User: What chemical problem does this site on bacterial phosphoenolpyruvate carboxykinase pose for a 64-residue minibinder?

Target: MSGQTLVNLAKKDHPGKIEGQVYCIVVDREEYRKITSEIGGIRISFLFDENQHADDIKDTDDDNSAQAKLRVHHGYIPEMNIKERAFDSGSNWALYKSEGKYVLQDDSLESSSLPDKLVVLEPDFKTGDIYLRNNLGNNEFDQSLIPDPLGYPLNQILMIILLSLRKGVLLHACGIDDSGQGYLFAGNSTHGKSTIAKLWSENHVAVLNDDRIIVREKDGDFWMYGTPWHGDFKELSLKGLPIRKIFFLRHSEKNSAVPRKGAEAVSMLFTRSFPPLWDKKGMDYTLGLLDRMASKLSCYELNFLPDKRIIDFVRDI

Starting binder: MSEEKKERKKLYREMFYEFVKDLKEELGYSFNYGFRRRLLEFFEELFRNFGFDDFDEEDEELIK

Modelled complex:
């Protein structure tokens, strides 16, 4: 056994904290390795096969709890056949269908070169393959203890794909755990999420994440979960708790809250989410989830001053 | 168009613009026409829920 332990960069140089479950194992070049990531209760098993057939993944799966099981291949990128359908495209990523399988790659479809990273998902999204041109899959080493062979943005696009299977939604939001009372503050980068996170943290209240929150239905409630994908505020926790109140952030000269309901609240939630735009069924599910959230949970458009008085203002709503 | 309807339509156009910008800035989406067209088709359904009847020329500017 190599005995090598992943270096805990969060405890040495990270300005924040990581709470939650991390499954991380240093790759053993003599043996087949399985490393499982768990974010928002979504489990992804990465299988590093130094010496084994790809077929063994499909035939001998021992971990029934994982949402997806992805075999990781280093050193080559397979040539994909004629792309049948382009879905979404980024400046540095693309999602398309090829021979009935979903393909997610870094680099746009208009690039003339092969991508450096390719994900090929079977139609049910339960199994697939990750191909990395480089033999060194360490782009996530400096960010977190959580294993992430894909990195930004593919790691988040993959999560959105998996959530679209009736598992939840990824929100552009800050999550606060105020002694078991969950507050969700949704907004883009200019709306003050990191300012909110800092204010609550300075008053000894736990911050789950200031930028990316997963929301899922659980036990009749809606739970928010921290993710490892933070913004300017670096403290985070991967734990989850039930949402008590939802706030849509706005800049203002005073603290005030205006209730928002129905289609307006759903629209505000949607525009502060990262939904599965490529998939009609996933979109229908996502809108249904947001509608159920807006129907059950109190939603407010929140104007706030950047000082600690907002804390008791939020508590007293 | 009534003043209330004008104000609601302005709000939803602002939300659409901010959402497209957010996808680009946060997850690196490109602004190709096909992507923006599909997204605007989705927003047309939301607009109908708020009482707007038709997509118009001002809405086309959102997908540029």

Reply: The binder must cover a greasy surface while accommodating the charges and exposed backbone around it. Its two helices meet the target's F270, F274 and L277, its connecting loop lies by S89 and W93, and its E26 pairs with the target's R212. Every structure here, and every gain, loss or tie, is a computational estimate.

User: What's the likely effect of the binder edits E26->V/F50->K?

Reply: Likely a large loss in binding, with no reliable pose. Valine cannot keep E26's salt bridge to the target's R212, and lysine puts a charge where F50 in helix 2 touches the target's A263 and S267. Either could be responsible.

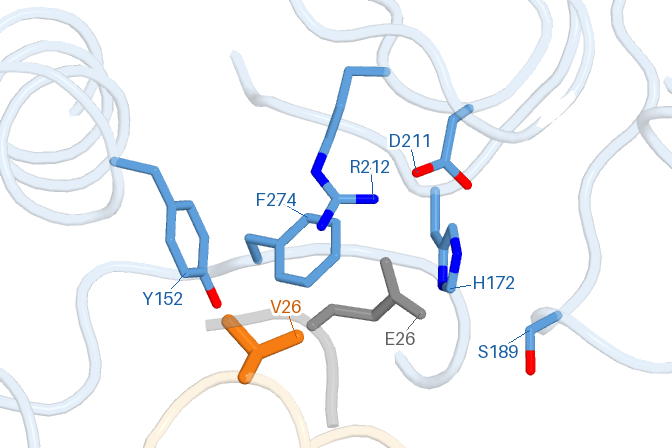
E26->V near Y152, H172 and R212, with the old side chain gray, the new one orange and target residues blue. Only one of the repeated predictions is pictured each time, with dashes for its possible hydrogen bonds; some don't hold up in repeat predictions, and the text doesn't count them.

User: What does Y29->A/N49->S do to affinity?

Reply: It sharply reduces predicted affinity, leaving the pose uncertain. The loop's Y29 rests against the target's W93 and L277, while N49 only grazes its A263, so lost loop bulk is the likelier cause.

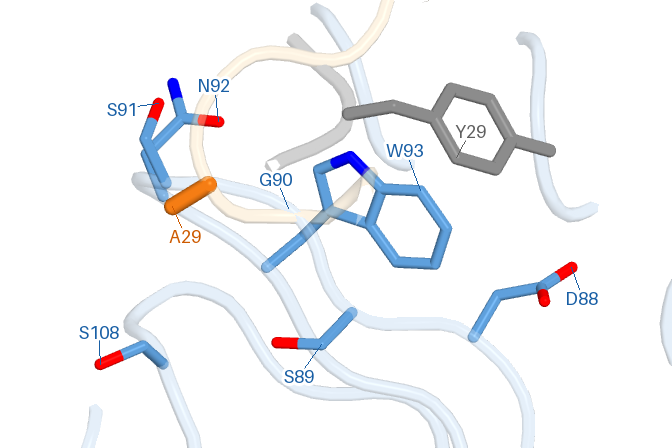
Y29->A, laid onto the earlier pose, near S89 and W93.

User: Does Y29->M/F50->L make the binder stick better?

Reply: Yes, predicted binding improves, making this the running best. M29 keeps the target's W93 and trades L277 for F87, while L50 meets its A263 and E264. The binder's Y12 also gains a hydrogen bond to E264. Neither edited position seems to need a ring, though their contributions are inseparable.

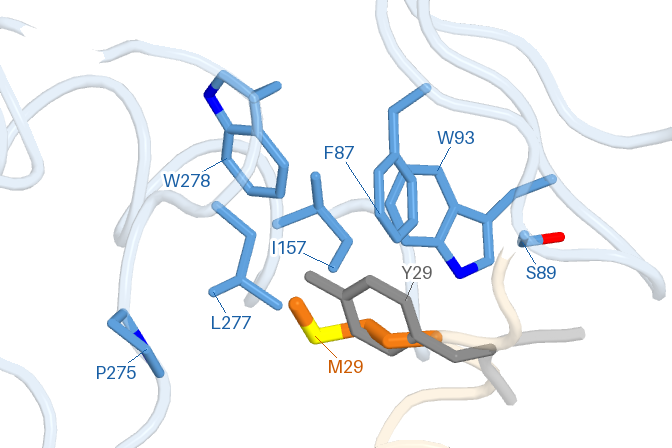
Y29->M near F87, W93 and L277.

User: What should we expect from adding R8->E/F35->L?

Reply: Likely a gain, and both edits carry forward. In helix 1, position 8 swaps one like-charge neighbor, the target's R260, for another, E264. In helix 2, L35 keeps the target's F87 but leaves L277. The binder's Y12 gains contact with S267 and loses its hydrogen bond. These contacts don't readily explain the improvement.

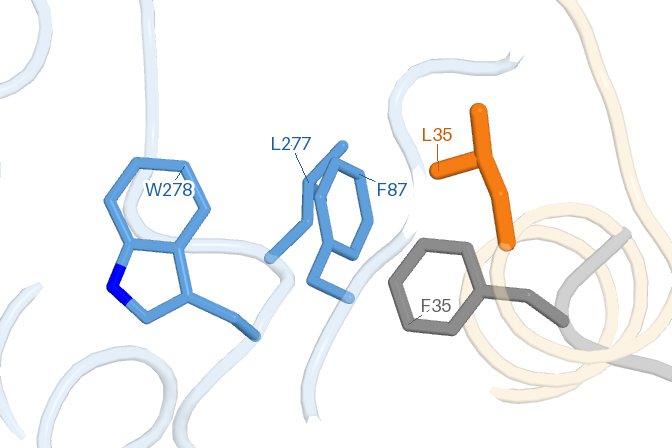
F35->L near F87, L277 and W278.

User: How does M15->D/E26->D affect affinity?

Reply: It leaves predicted affinity about the same, so the running best stands. In helix 1, M15 lies against the target's S267, M268 and T271; aspartate keeps T271 and forms salt bridges to R250 and R272. The shorter D26 still reaches the target's R212. New charge pairs may offset lost packing.

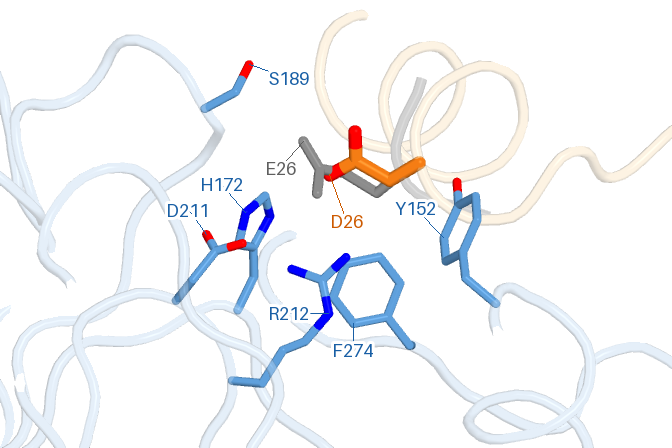
E26->D near Y152, H172 and R212.

User: Would M29->L/N32->K tighten binding?

Reply: Yes, the model favors it, and it becomes the running best. L29 keeps only the target's W93, giving up F87 and L277. Also in the loop, K32 replaces a hydrogen bond to the target's D88 backbone with a salt bridge to E110. That pairing plausibly helps, but so might new contacts from the binder's F16, R38 and L39.

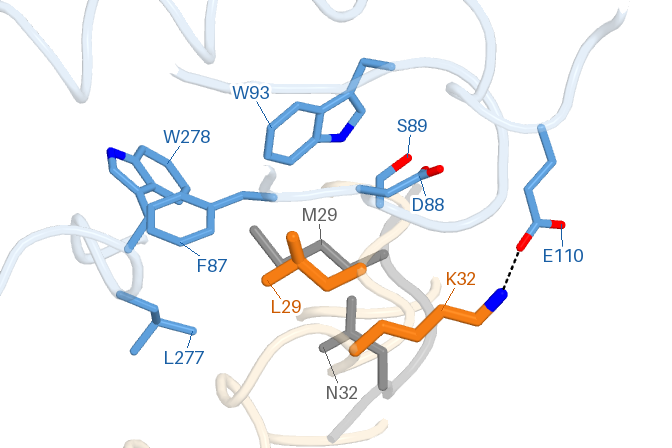
M29->L/N32->K near D88, W93 and E110.

User: What's the likely result of E26->D/G28->Y?

Reply: Likely a large loss, with no dependable pose. D26 was tolerated alongside D15, which casts suspicion on Y28. The loop's G28 makes backbone hydrogen bonds to the target's S89 and S91, and tyrosine may not suit that geometry.

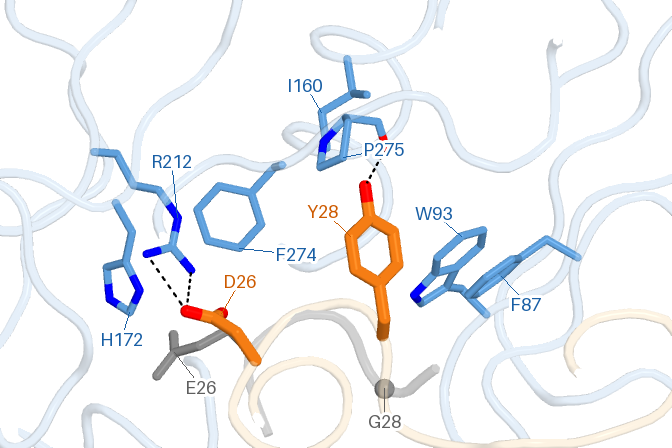
G28->Y/E26->D near W93, H172 and R212.

User: What does E8->K/Y12->L do to affinity?

Reply: It greatly reduces predicted affinity. K8 removes a possible repulsion with the target's E264 but finds no steady partner. L12 loses the tyrosine's packing on the target's E264, S267 and M268, and the binder's F16 and L39 lose contacts too. The ring may help seat helix 1.

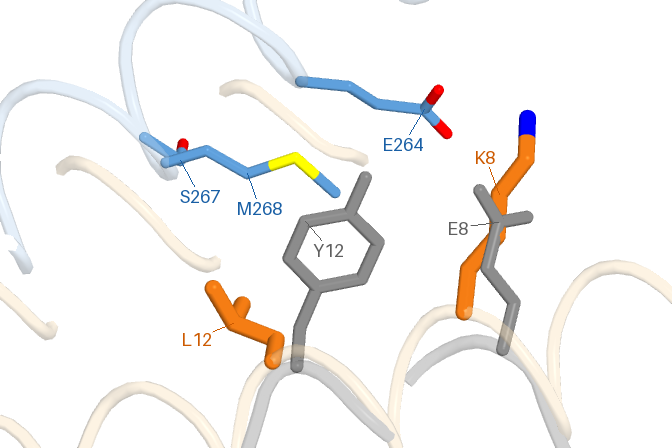
Y12->L/E8->K near E264, S267 and M268.

User: Does M15->P/F31->Y help it stick?

Reply: No, predicted binding is far worse and the pose is unresolved. The loop's F31 only brushes the target's L277, whereas M15 covers S267, M268 and T271. Since aspartate was tolerated at 15, proline's disruption of the helix is a likelier culprit than lost packing alone.

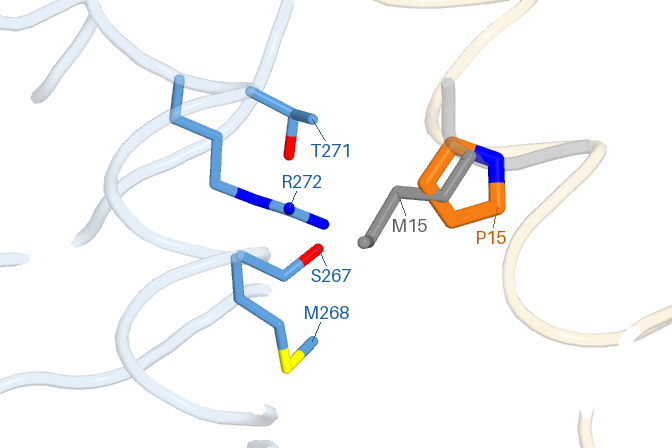
M15->P near S267, M268 and T271.

User: And the likely effect of F43->I/L50->P?

Reply: Likely a steep loss, again without a trustworthy pose. F43 contacts the target's F270, and L50 its A263 and E264. Isoleucine removes an aromatic contact and proline may distort the end of helix 2; either could matter.

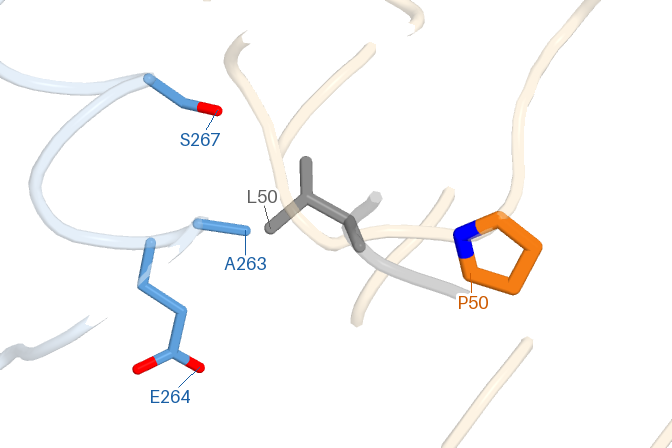
L50->P, laid onto the earlier pose, near A263, E264 and S267.

User: What happens to affinity with Y12->F/F43->L?

Reply: Predicted affinity falls. Lacking the hydroxyl, F12 keeps the target's S267 but loses E264 and M268, while L43 no longer holds F270. Both positions have now been changed twice in losing pairs, which supports the original residues without isolating either.

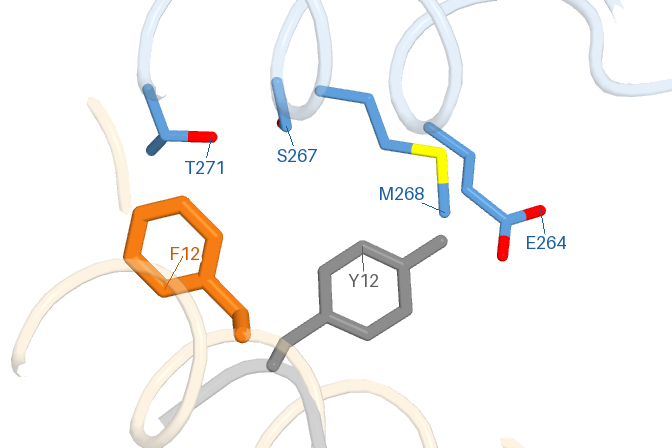
Y12->F near E264, S267 and M268.

User: Is L35->V/L39->W any better at binding?

Reply: No, it is predicted to be much worse. V35 moves from the target's L277 to D88, and W39 from F270 to L277. The binder's R38 also loses a backbone hydrogen bond to L277. Changing both sizes probably shifts how helix 2 sits.

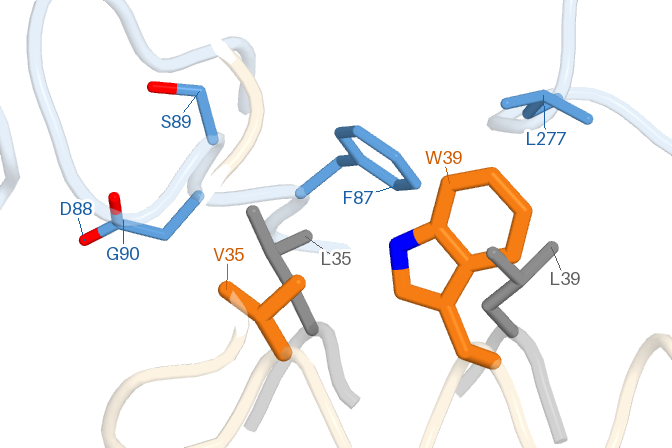
L35->V/L39->W near D88 and L277, with the old binder laid onto the new pose.

User: What's expected from K10->E/R38->F?

Reply: Likely a large loss. Position 10 has no stable target contact either way. R38, despite sitting near the target's positive R85, hydrogen-bonds to the backbone of L277 and W278. Phenylalanine touches L277 but cannot donate those bonds, which probably explains the drop.

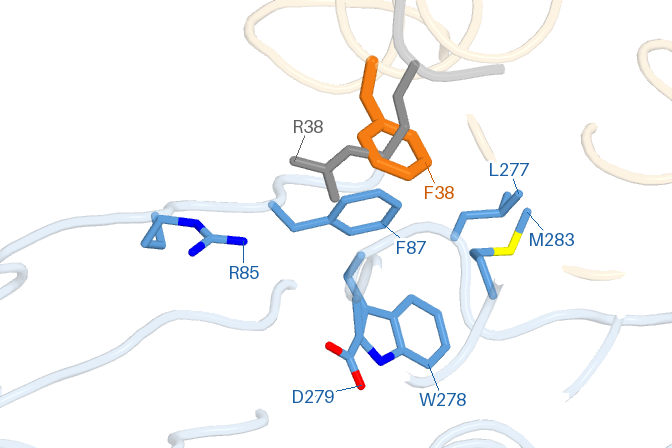
R38->F near R85, L277 and W278.

User: How does affinity respond to F19->I/S30->Q?

Reply: It drops sharply in the prediction, and no convincing pose emerges. F19 in helix 1 nestles against the target's F270, T271 and P275, and the loop's S30 hydrogen-bonds to the target's S89 backbone. Isoleucine may underfill the first site, or glutamine overshoot the second.

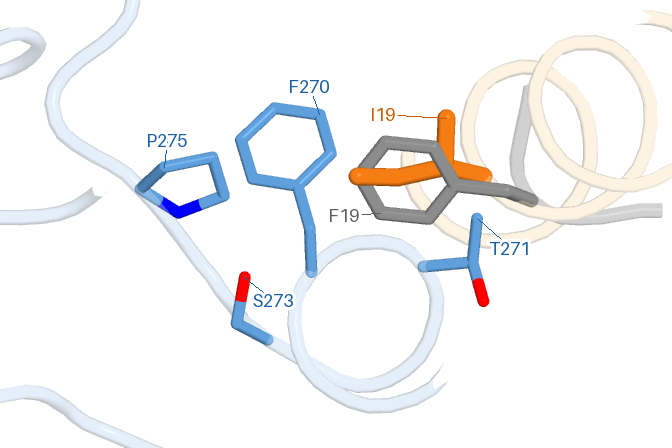
F19->I near F270, T271 and P275.

User: Does E18->D/D22->R improve the grip?

Reply: No, predicted binding worsens. In helix 1, D18 loses a faint contact with the target's N188. R22 gives up aspartate's hydrogen bond to the target's H172 for one to the T271 backbone, and the binder's E26 also loses H172. A short acid may suit that spot better.

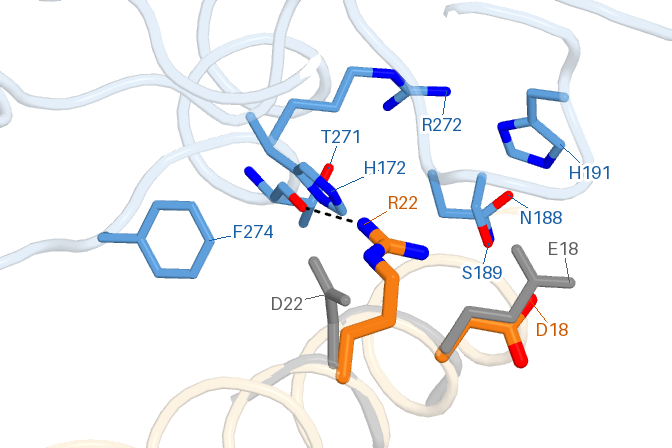
D22->R/E18->D near H172, N188 and T271.

User: Which design comes out best overall?

Reply: The one from round six, carrying R8->E/Y29->L/N32->K/F35->L/F50->L. It is predicted to bind far better than the start, with a confidently modelled interface.

Final binder: MSEEKKEEKKLYREMFYEFVKDLKEELGLSFKYGLRRRLLEFFEELFRNLGFDDFDEEDEELIK

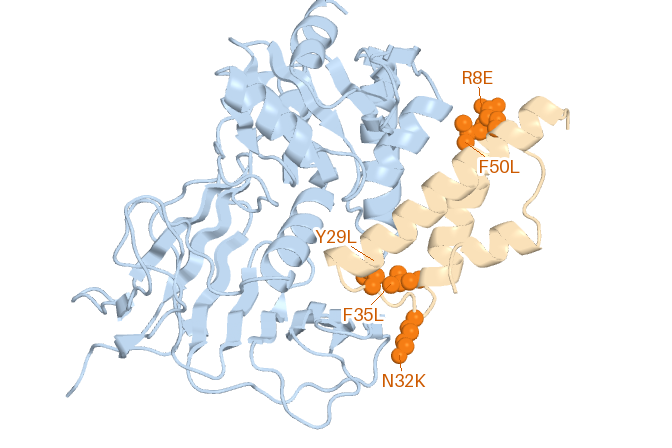
The whole final complex, with the target pale blue, the binder pale orange and side chains that differ from the start as orange spheres.

User: So what does this target want from a binder?

Reply: Every edit came paired, so individual preferences are inferences. The predictions favor hydrophobic coverage of the target's F270 by the binder's F19, L39, F43 and L46, with Y12 along the target's E264 to M268 stretch. Leucine serves at binder positions 29, 35 and 50, against the target's W93, L277 and A263 respectively.

Around that core, they favor the binder's D22 at H172, an acid at 26 for R212, K32 for E110, and R38 for the backbone of L277 and W278. The small loop residues G28 and S30 keep hydrogen bonds to the target's S89.

They disfavor proline in the helices, extra bulk at binder positions 28, 30 or 39, shrinking 29 to alanine, replacing the rings at 12, 19 or 43, and trading the polar anchors for greasy side chains.